# Interface mutations in a minibinder against an Actinomycetota cupin domain

Target, a cupin domain from Actinomycetota: MTEILDLSRTYLHLNESGAEQLPVDDQFWERVISGALPLPGWLVAVFEFPEADDGEQGDSEMHPLGDEVHLCLSGAMSAVLEYDTGTKVIDFAAGEACQVPRGTWHRLVARQPSRIVSFTFGTGTEHRAAG

Starting binder, 64 residues: PKTLMRRLEEELDEYLEPLPEEKRVLVRFAFRDFVASVRIDELEDKGPAILRMAIRFAEKLEAQ

Computed backbone of the complex, before any changes:
């Protein structure tokens, strides 16, 4: 029987064998970010942004071994890409997707209340503080 | 006026002070990802719980 998933409660990890369901409990992101939950494939997550961010400054992340794709389901988003030579802002709205190539320092900025589906190949992810 | 996210981040910052910057950034990412994982219509109710989860992560990192 086909299952219906609420992706606000259960994410998917896509690997060689298929799609593995991952319950999003109150330790999920702690485990992912600390490395206690290794995800060698793609993580499929839904992210909710309740309101516009009040600036473009913020911490950044970089995925050295794979790309990241954000599909905007509703609202309006920007990807802020950081290069040695400066920043680039890529806007995307409902029905559009933004692909961030591996090795690119970036952050997401909501321009209004928004919902996205994120596909992340996050092996080796690095984080850096603003500024 | 400050956004809900900004207010929660400011409260969290008090608990991050003992950590070096590289660990503070990890907690801030975990916090933002938890917030984004919650449905918009549940966020106000769950904000305190999300903050508590982020503080617990910060305390674990401090103990290392």
């Amino acid at each position: 029987m086909t299952e219906i998933l609420d992706l606000s409660r259960t994410y998917l990890h896509l690997n060689e064998s298929g799609a593995e369901q991952l319950p999003v409990d109150d330790q999920f992101w702690e485990r992912v970010i600390s490395g206690a939950l290794p995800l060698p494939g793609w993580l499929v997550a839904v992210f909710e942004f309740p309101e516009a961010d009040d600036g473009e400054q913020g911490d950044s992340e970089m995925h050295p071994l794979g790309d990241e794709v954000h599909l905007c389901l509703s609202g309006a988003m920007s990807a802020v890409l950081e290069y040695d030579t400066g920043t680039k802002v890529i806007d995307f709205a409902a029905g559009e997707a933004c692909q961030v190539p591996r090795g690119t320092w970036h952050r997401l900025v909501a321009r209004q209340p928004s919902r996205i589906v994120s596909f992340t190949f996050g092996t080796g992810t690095e984080h850096r503080a603003a500024g | 006026p400050k956004t809900l996210m900004r207010r929660l981040e400011e409260e969290l910052d008090e608990y991050l002070e003992p950590l070096p910057e590289e660990k503070r950034v990890l907690v801030r990412f975990a916090f933002r990802d938890f917030v984004a994982s919650v449905r918009i219509d549940e966020l106000e109710d769950k904000g305190p719980a999300i903050l508590r989860m982020a503080i617990r992560f910060a305390e674990k990192l401090e103990a290392q």

The site includes a target helix bearing W29, E30 and I33, the loop preceding it, and a strand running through F47, E48 and F49. Target D59, E61 and H127 to A129 form a further patch. Binder helix 2 reaches across these features, while helix 3 meets the target helix and the region around target P50.

All structures are models, and each gain, loss or retention of binding is computed rather than measured. Each variant is made from and compared with the running best, initially the starting binder. Mutations are always in the binder, and target residues are identified as such.

(1) L26K, D33N and A49S together are predicted to be advantageous. On helix 2, K26 keeps the leucine's contact with target I33 but not with H127. N33 preserves the packing and backbone hydrogen bond with target W29, while S49 on helix 3 makes no lasting contact. Binder F29 and A30 also settle against target W29. Removing negative charge may suit this acidic site, although no single mutation can be credited. All three are carried forward.

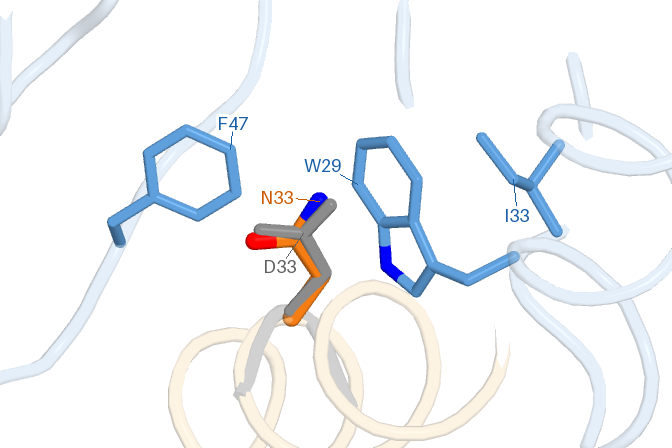
D33N beside target W29, I33 and F47, with the old side chain gray, the new one orange and target residues blue. The close-ups each come from a single predicted structure, whose polar contacts are dashed; the text follows the consensus of the predictions, so the two can differ.

(2) N33L is predicted to be strongly damaging. Leucine touches target W29, I33 and F47, but the backbone hydrogen bond disappears, and binder F29 and A30 lose their packing against target W29. The extra hydrophobic surface apparently cannot make up for disturbing this arrangement.

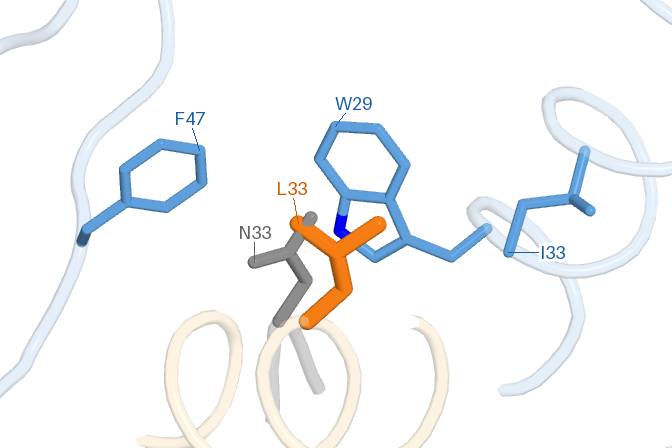
N33L with target W29, I33 and F47.

(3) For R39M, the prediction is severe damage. R39, in the loop between helices 2 and 3, forms a salt bridge with target D6 despite lying near the like-charged target R9. Methionine cannot supply that bridge, which may explain the result, but the variant's placement is too uncertain to assign new contacts.

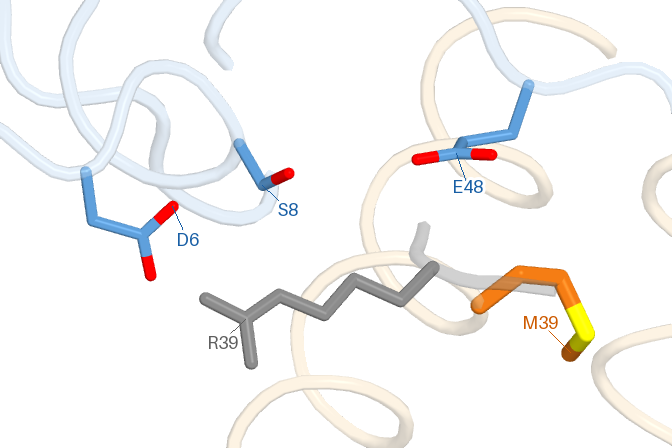
R39M laid onto the earlier design's pose, with target D6, S8 and E48.

(4) F34I is computed to be damaging. On helix 2, F34 lies against target D26, Q27 and W29, and isoleucine keeps only the D26 and W29 contacts. Hydrogen bonds from binder N33 to target W29 and binder S37 to target Y11 also vanish, suggesting that the shorter, branched side chain unsettles its neighbors.

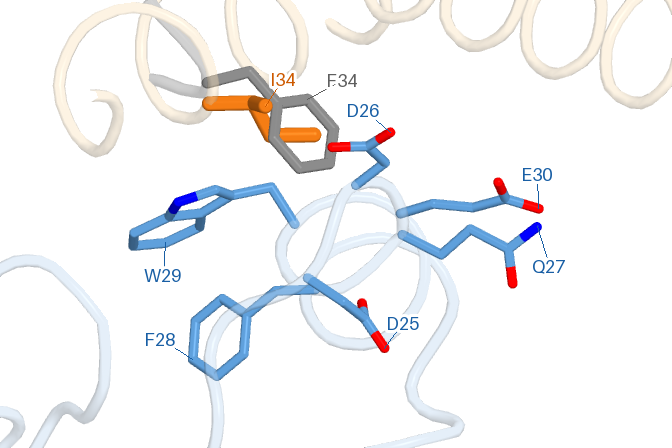
F34I beside target residues D25 to E30.

(5) F34Q is predicted to be highly advantageous. Glutamine still rests against target D26 and W29 and adds hydrogen bonds to the backbone of target D25, F28 and W29. Its amide probably satisfies exposed backbone groups where the target loop enters the helix, which a phenyl ring cannot do. The gain comes even though binder S37 loses its hydrogen bonds to target Y11 and W29. This variant becomes the running best.

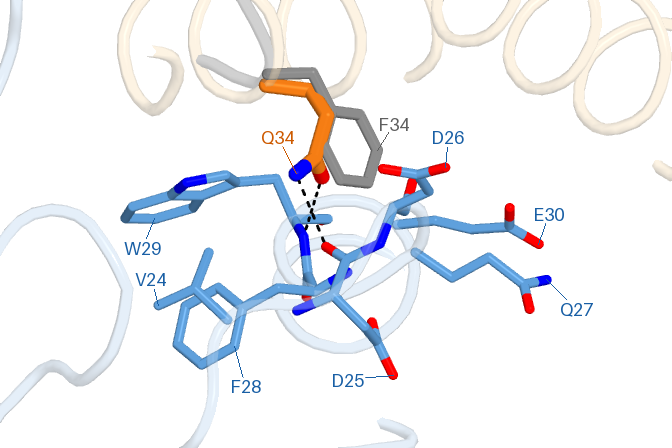
F34Q beside target residues V24 to E30.

(6) Combining V25N, K26L and K60H is expected to be very damaging. V25 on helix 2 nestles among target D59, H127, R128 and A129, whereas asparagine reaches only R128. H60 on helix 3 gives up the lysine's salt bridge with target E30. Either loss could outweigh the contact that L26 restores with target H127.

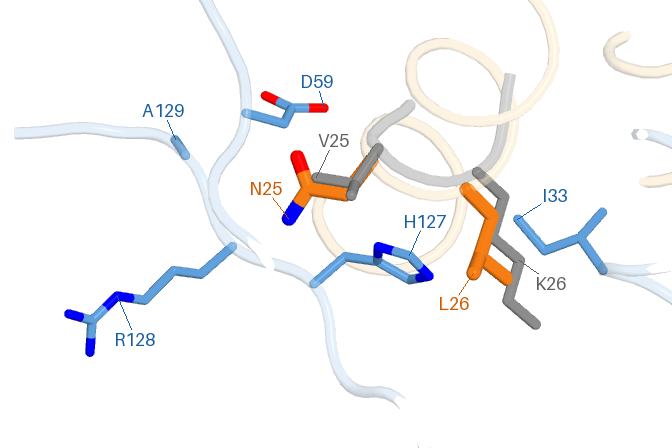
V25N and K26L with target I33, D59 and H127 to A129.

(7) A36G is predicted to be tolerated, with little net change. Glycine loses the methyl group's contact with target F47 but retains the backbone-to-backbone hydrogen bond with target E48. The main chain therefore seems to matter more than the side chain at this end of helix 2. The running best keeps A36.

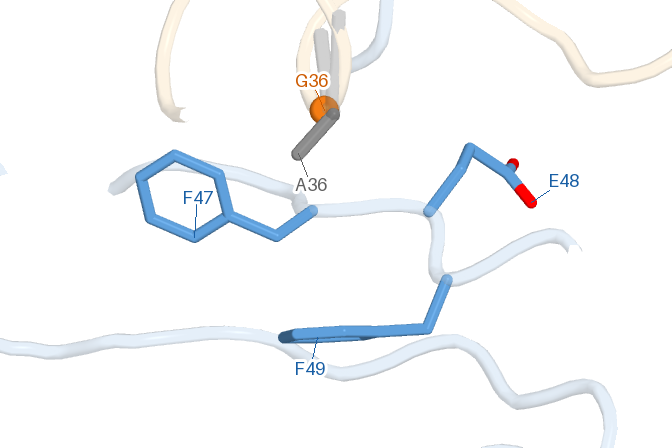
A36G next to target F47, E48 and F49.

(8) Together, R28L, V38P and I40V are modelled as strongly damaging. L28 on helix 2 only grazes target D59, with which arginine forms a salt bridge. In the loop, P38 gains contacts with target S8, V46 and E48, while position 40 loses target E48 and P50. The missing bridge and proline's backbone constraint are both plausible causes.

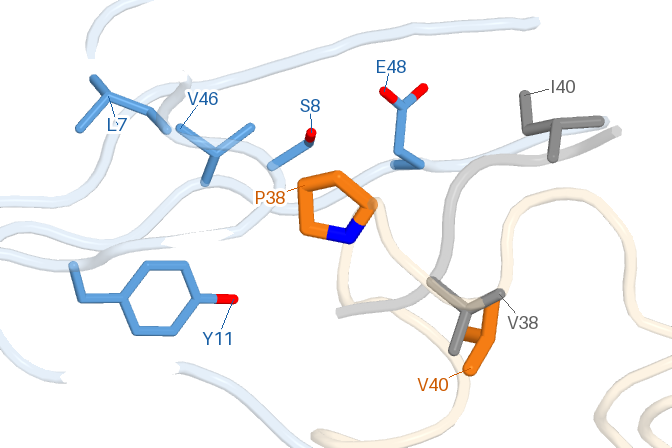
I40V and V38P near target S8, V46 and E48, with the old binder laid onto the new pose.

(9) I40V alone is predicted to be neutral. At the start of helix 3, the shorter side chain lets go of target E48 but stays against P50. This points to the other mutations, or the combination, as the source of the damage in variant 8. I40 is retained.

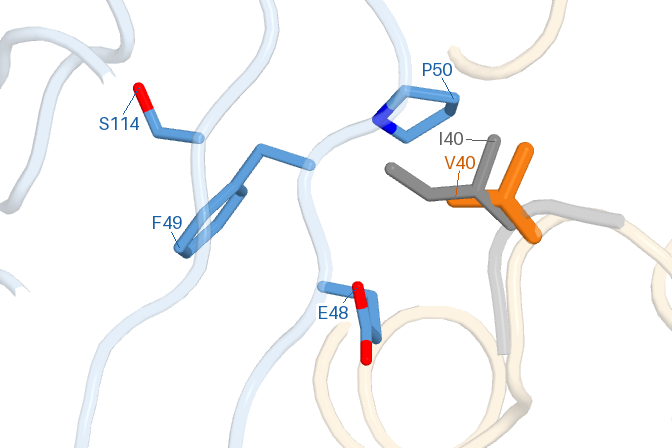
I40V with target E48, F49, P50 and S114.

(10) A30L comes out as damaging in the prediction. Leucine on helix 2 meets target W29 and E30 just as alanine does, but binder N33 loses target F47 and binder M53 loses target Q27. Although S37 regains its hydrogen bonds, the added bulk may hinder a close fit against the target helix.

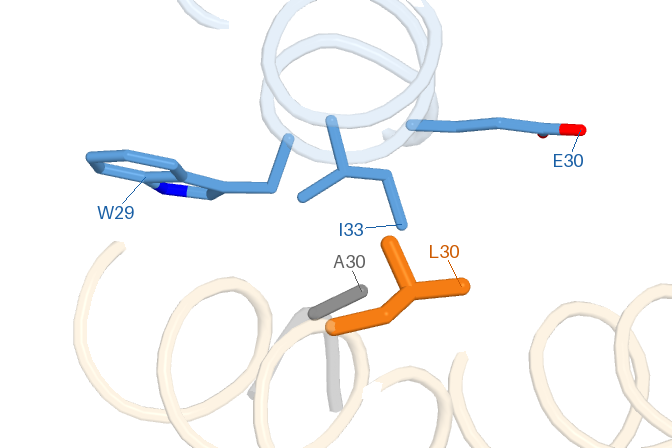
A30L facing target W29, E30 and I33.

(11) The variant carrying V25I, F29R and F57M is predicted to be damaging. I25 preserves the valine's contacts. R29 on helix 2 trades packing against target W29 for a salt bridge with target E61 and a hydrogen bond to the target D59 backbone. M57 on helix 3 loses target I33. The new polar contacts may not repay the lost aromatic packing, though the individual effects are unresolved.

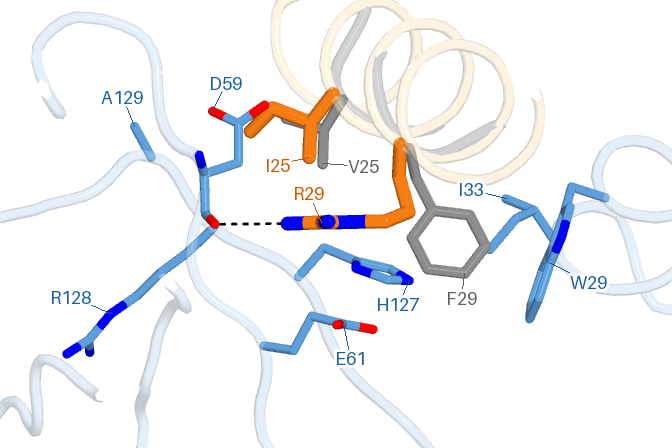
F29R and V25I with target W29, I33, D59, E61 and H127 to A129.

(12) F57K is expected to be severely damaging. Phenylalanine lies against target E30 and I33, whereas lysine offers only a salt bridge with E30. Binder K26 also parts from target I33. Covering that hydrophobic side chain appears more valuable than adding a charge pair.

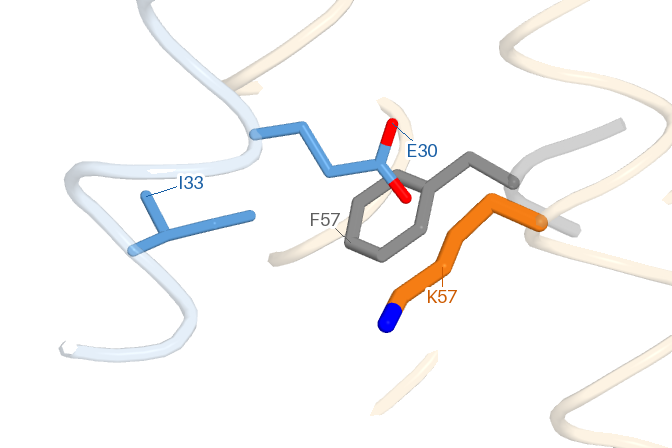
F57K beside target E30 and I33.

(13) F29L, N33T and A36E are jointly predicted to be damaging. L29 exchanges target W29 for E61, T33 keeps target W29 and F47, and E36 adds target F49 while preserving its backbone hydrogen bond. Binder F57 loses target I33. Reduced packing on the target helix, or a new carboxylate near target E48, could be responsible.

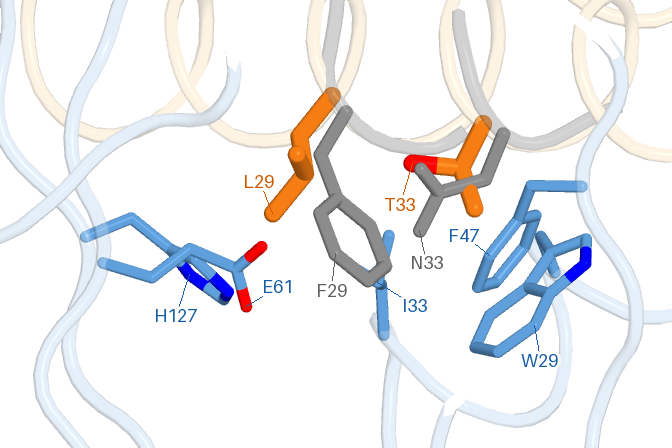
F29L and N33T with target W29, I33, F47, E61 and H127.

(14) For F29W, N33F and Q34Y, the computed effect is strongly damaging. The new tryptophan hydrogen-bonds to target E61 and H127, and F33 stays against target W29 and F47. Y34 bonds to the target E30 backbone but forfeits the glutamine's bonds to target D25, F28 and W29. Given variant 5, that loss is a likely contributor, though it is not isolated here.

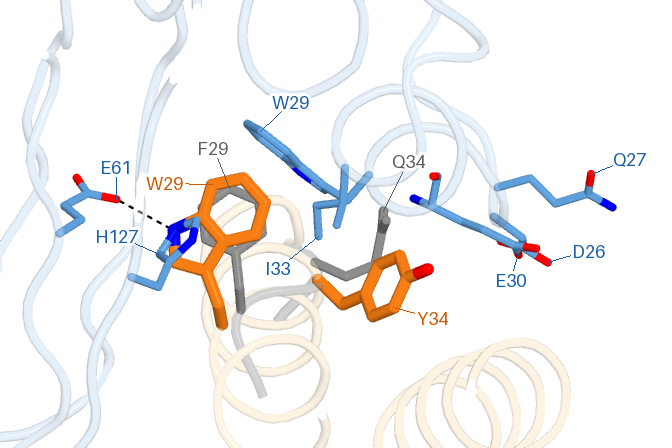
Q34Y and F29W with target D26, W29, E30, I33, E61 and H127.

(15) A30N is predicted to be highly damaging. The binder shifts on the target, and asparagine touches target I33 in place of W29 and E30. Binder F29 loses target W29, and binder N33 loses target F47. Taken with A30L, this suggests that position 30 has little room for a larger side chain, whether polar or hydrophobic.

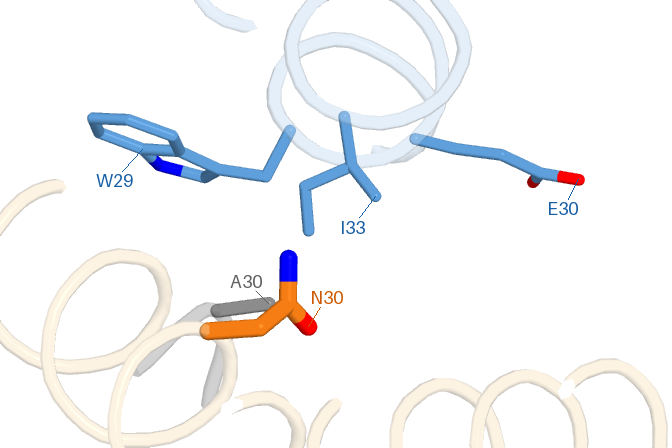
A30N facing target W29, E30 and I33.

(16) The prediction for V25D is damaging. The valine's packing against target D59 and H127 to A129 gives way to a carboxylate close to target D59, and binder R28 loses its salt bridge to that residue. Charge repulsion probably compounds the loss of packing.

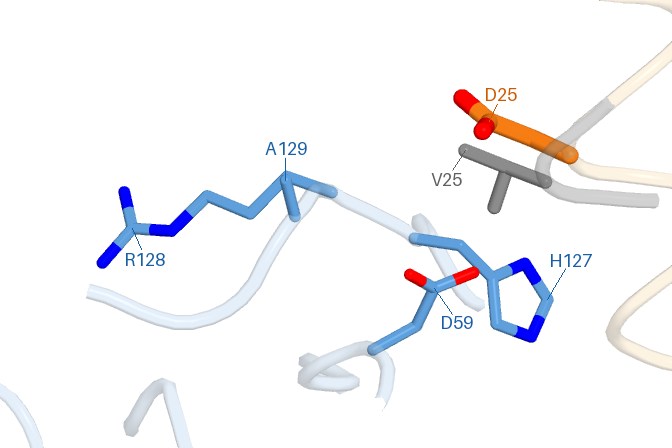
V25D with target D59, H127, R128 and A129.

(17) Q34D is computed to be very damaging. No reliable bound arrangement emerges, so the new contacts are unknown. Aspartate is shorter than glutamine and lacks its amide donor, so it probably cannot reproduce the bonds to the target backbone. It would also bring negative charge toward target D25 and D26.

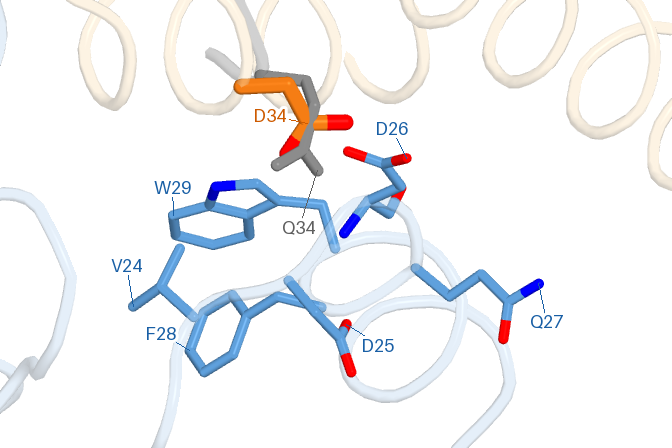
Q34D beside target residues V24 to W29.

(18) F57N is predicted to be damaging. Asparagine remains against target E30 but no longer reaches I33. Methionine and lysine at this position lose the same contact, supporting the inference that the phenyl ring is useful because it spans both target residues.

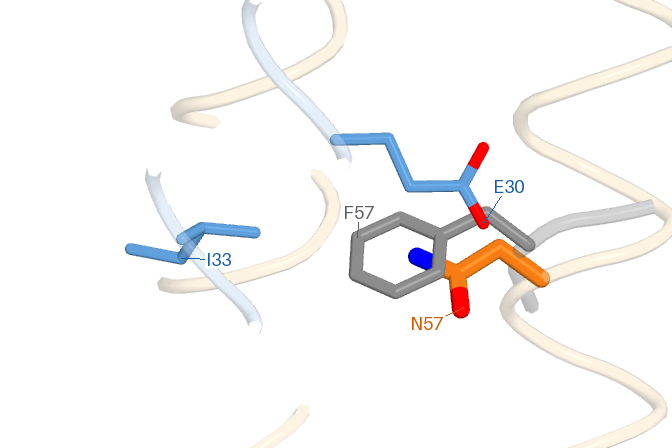
F57N beside target E30 and I33.

(19) L4F, F29W and V38A together are expected to be tolerated, with no clear gain. Position 4 on helix 1 and position 38 in the loop have little or no target contact before or after. The tryptophan keeps the phenylalanine's contacts with target W29, I33 and H127, adds target V32 and hydrogen-bonds to target E61. A larger aromatic can thus apparently fit, although its extra contacts bring no net predicted benefit in this combination. The running best is unchanged.

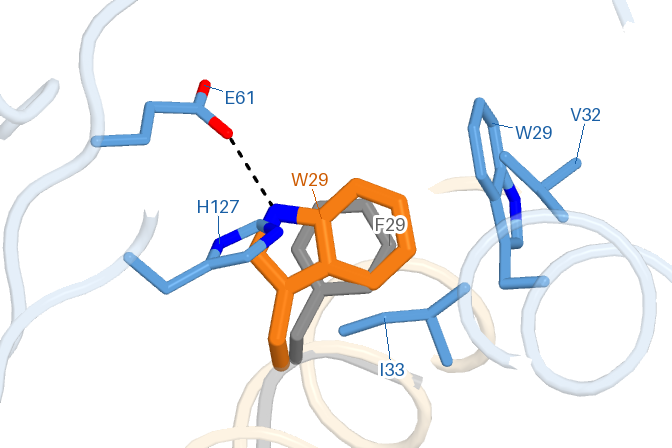
F29W with target W29, V32, I33, E61 and H127.

The best design overall is variant 5, which carries L26K, D33N, F34Q and A49S. It is predicted to be far better than the starting binder, and its interface is modelled with confidence.

Final sequence: PKTLMRRLEEELDEYLEPLPEEKRVKVRFAFRNQVASVRIDELEDKGPSILRMAIRFAEKLEAQ

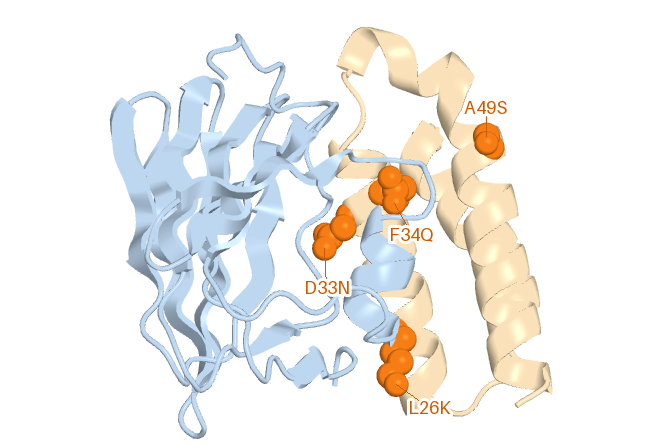
The final complex, with the target pale blue, the binder pale orange and side chains that differ from the start as orange spheres.

Against this target, the predictions favor a binder helix seated closely against target W29. The clearest preference is for glutamine at binder position 34, whose neutral amide bonds to the backbone of target D25, F28 and W29. Nearby, they favor a small residue at 30 and asparagine over leucine at 33. Aromatic side chains at 29 and 57 cover target I33, although the evidence for 29 comes only from combined mutations.

Around this core, the favored design has a small hydrophobic residue at 25, a backbone hydrogen bond from 36 to target E48, and salt bridges from R28, R39 and K60 to target D59, D6 and E30, respectively. Of these basic residues, only R39 is tested alone. Positions 36 and 40 accept slightly smaller side chains. The predictions argue against aspartate at 25 or 34, bulk at 30, removing the charge at 39, and trading the ring at 57 for a polar or charged group.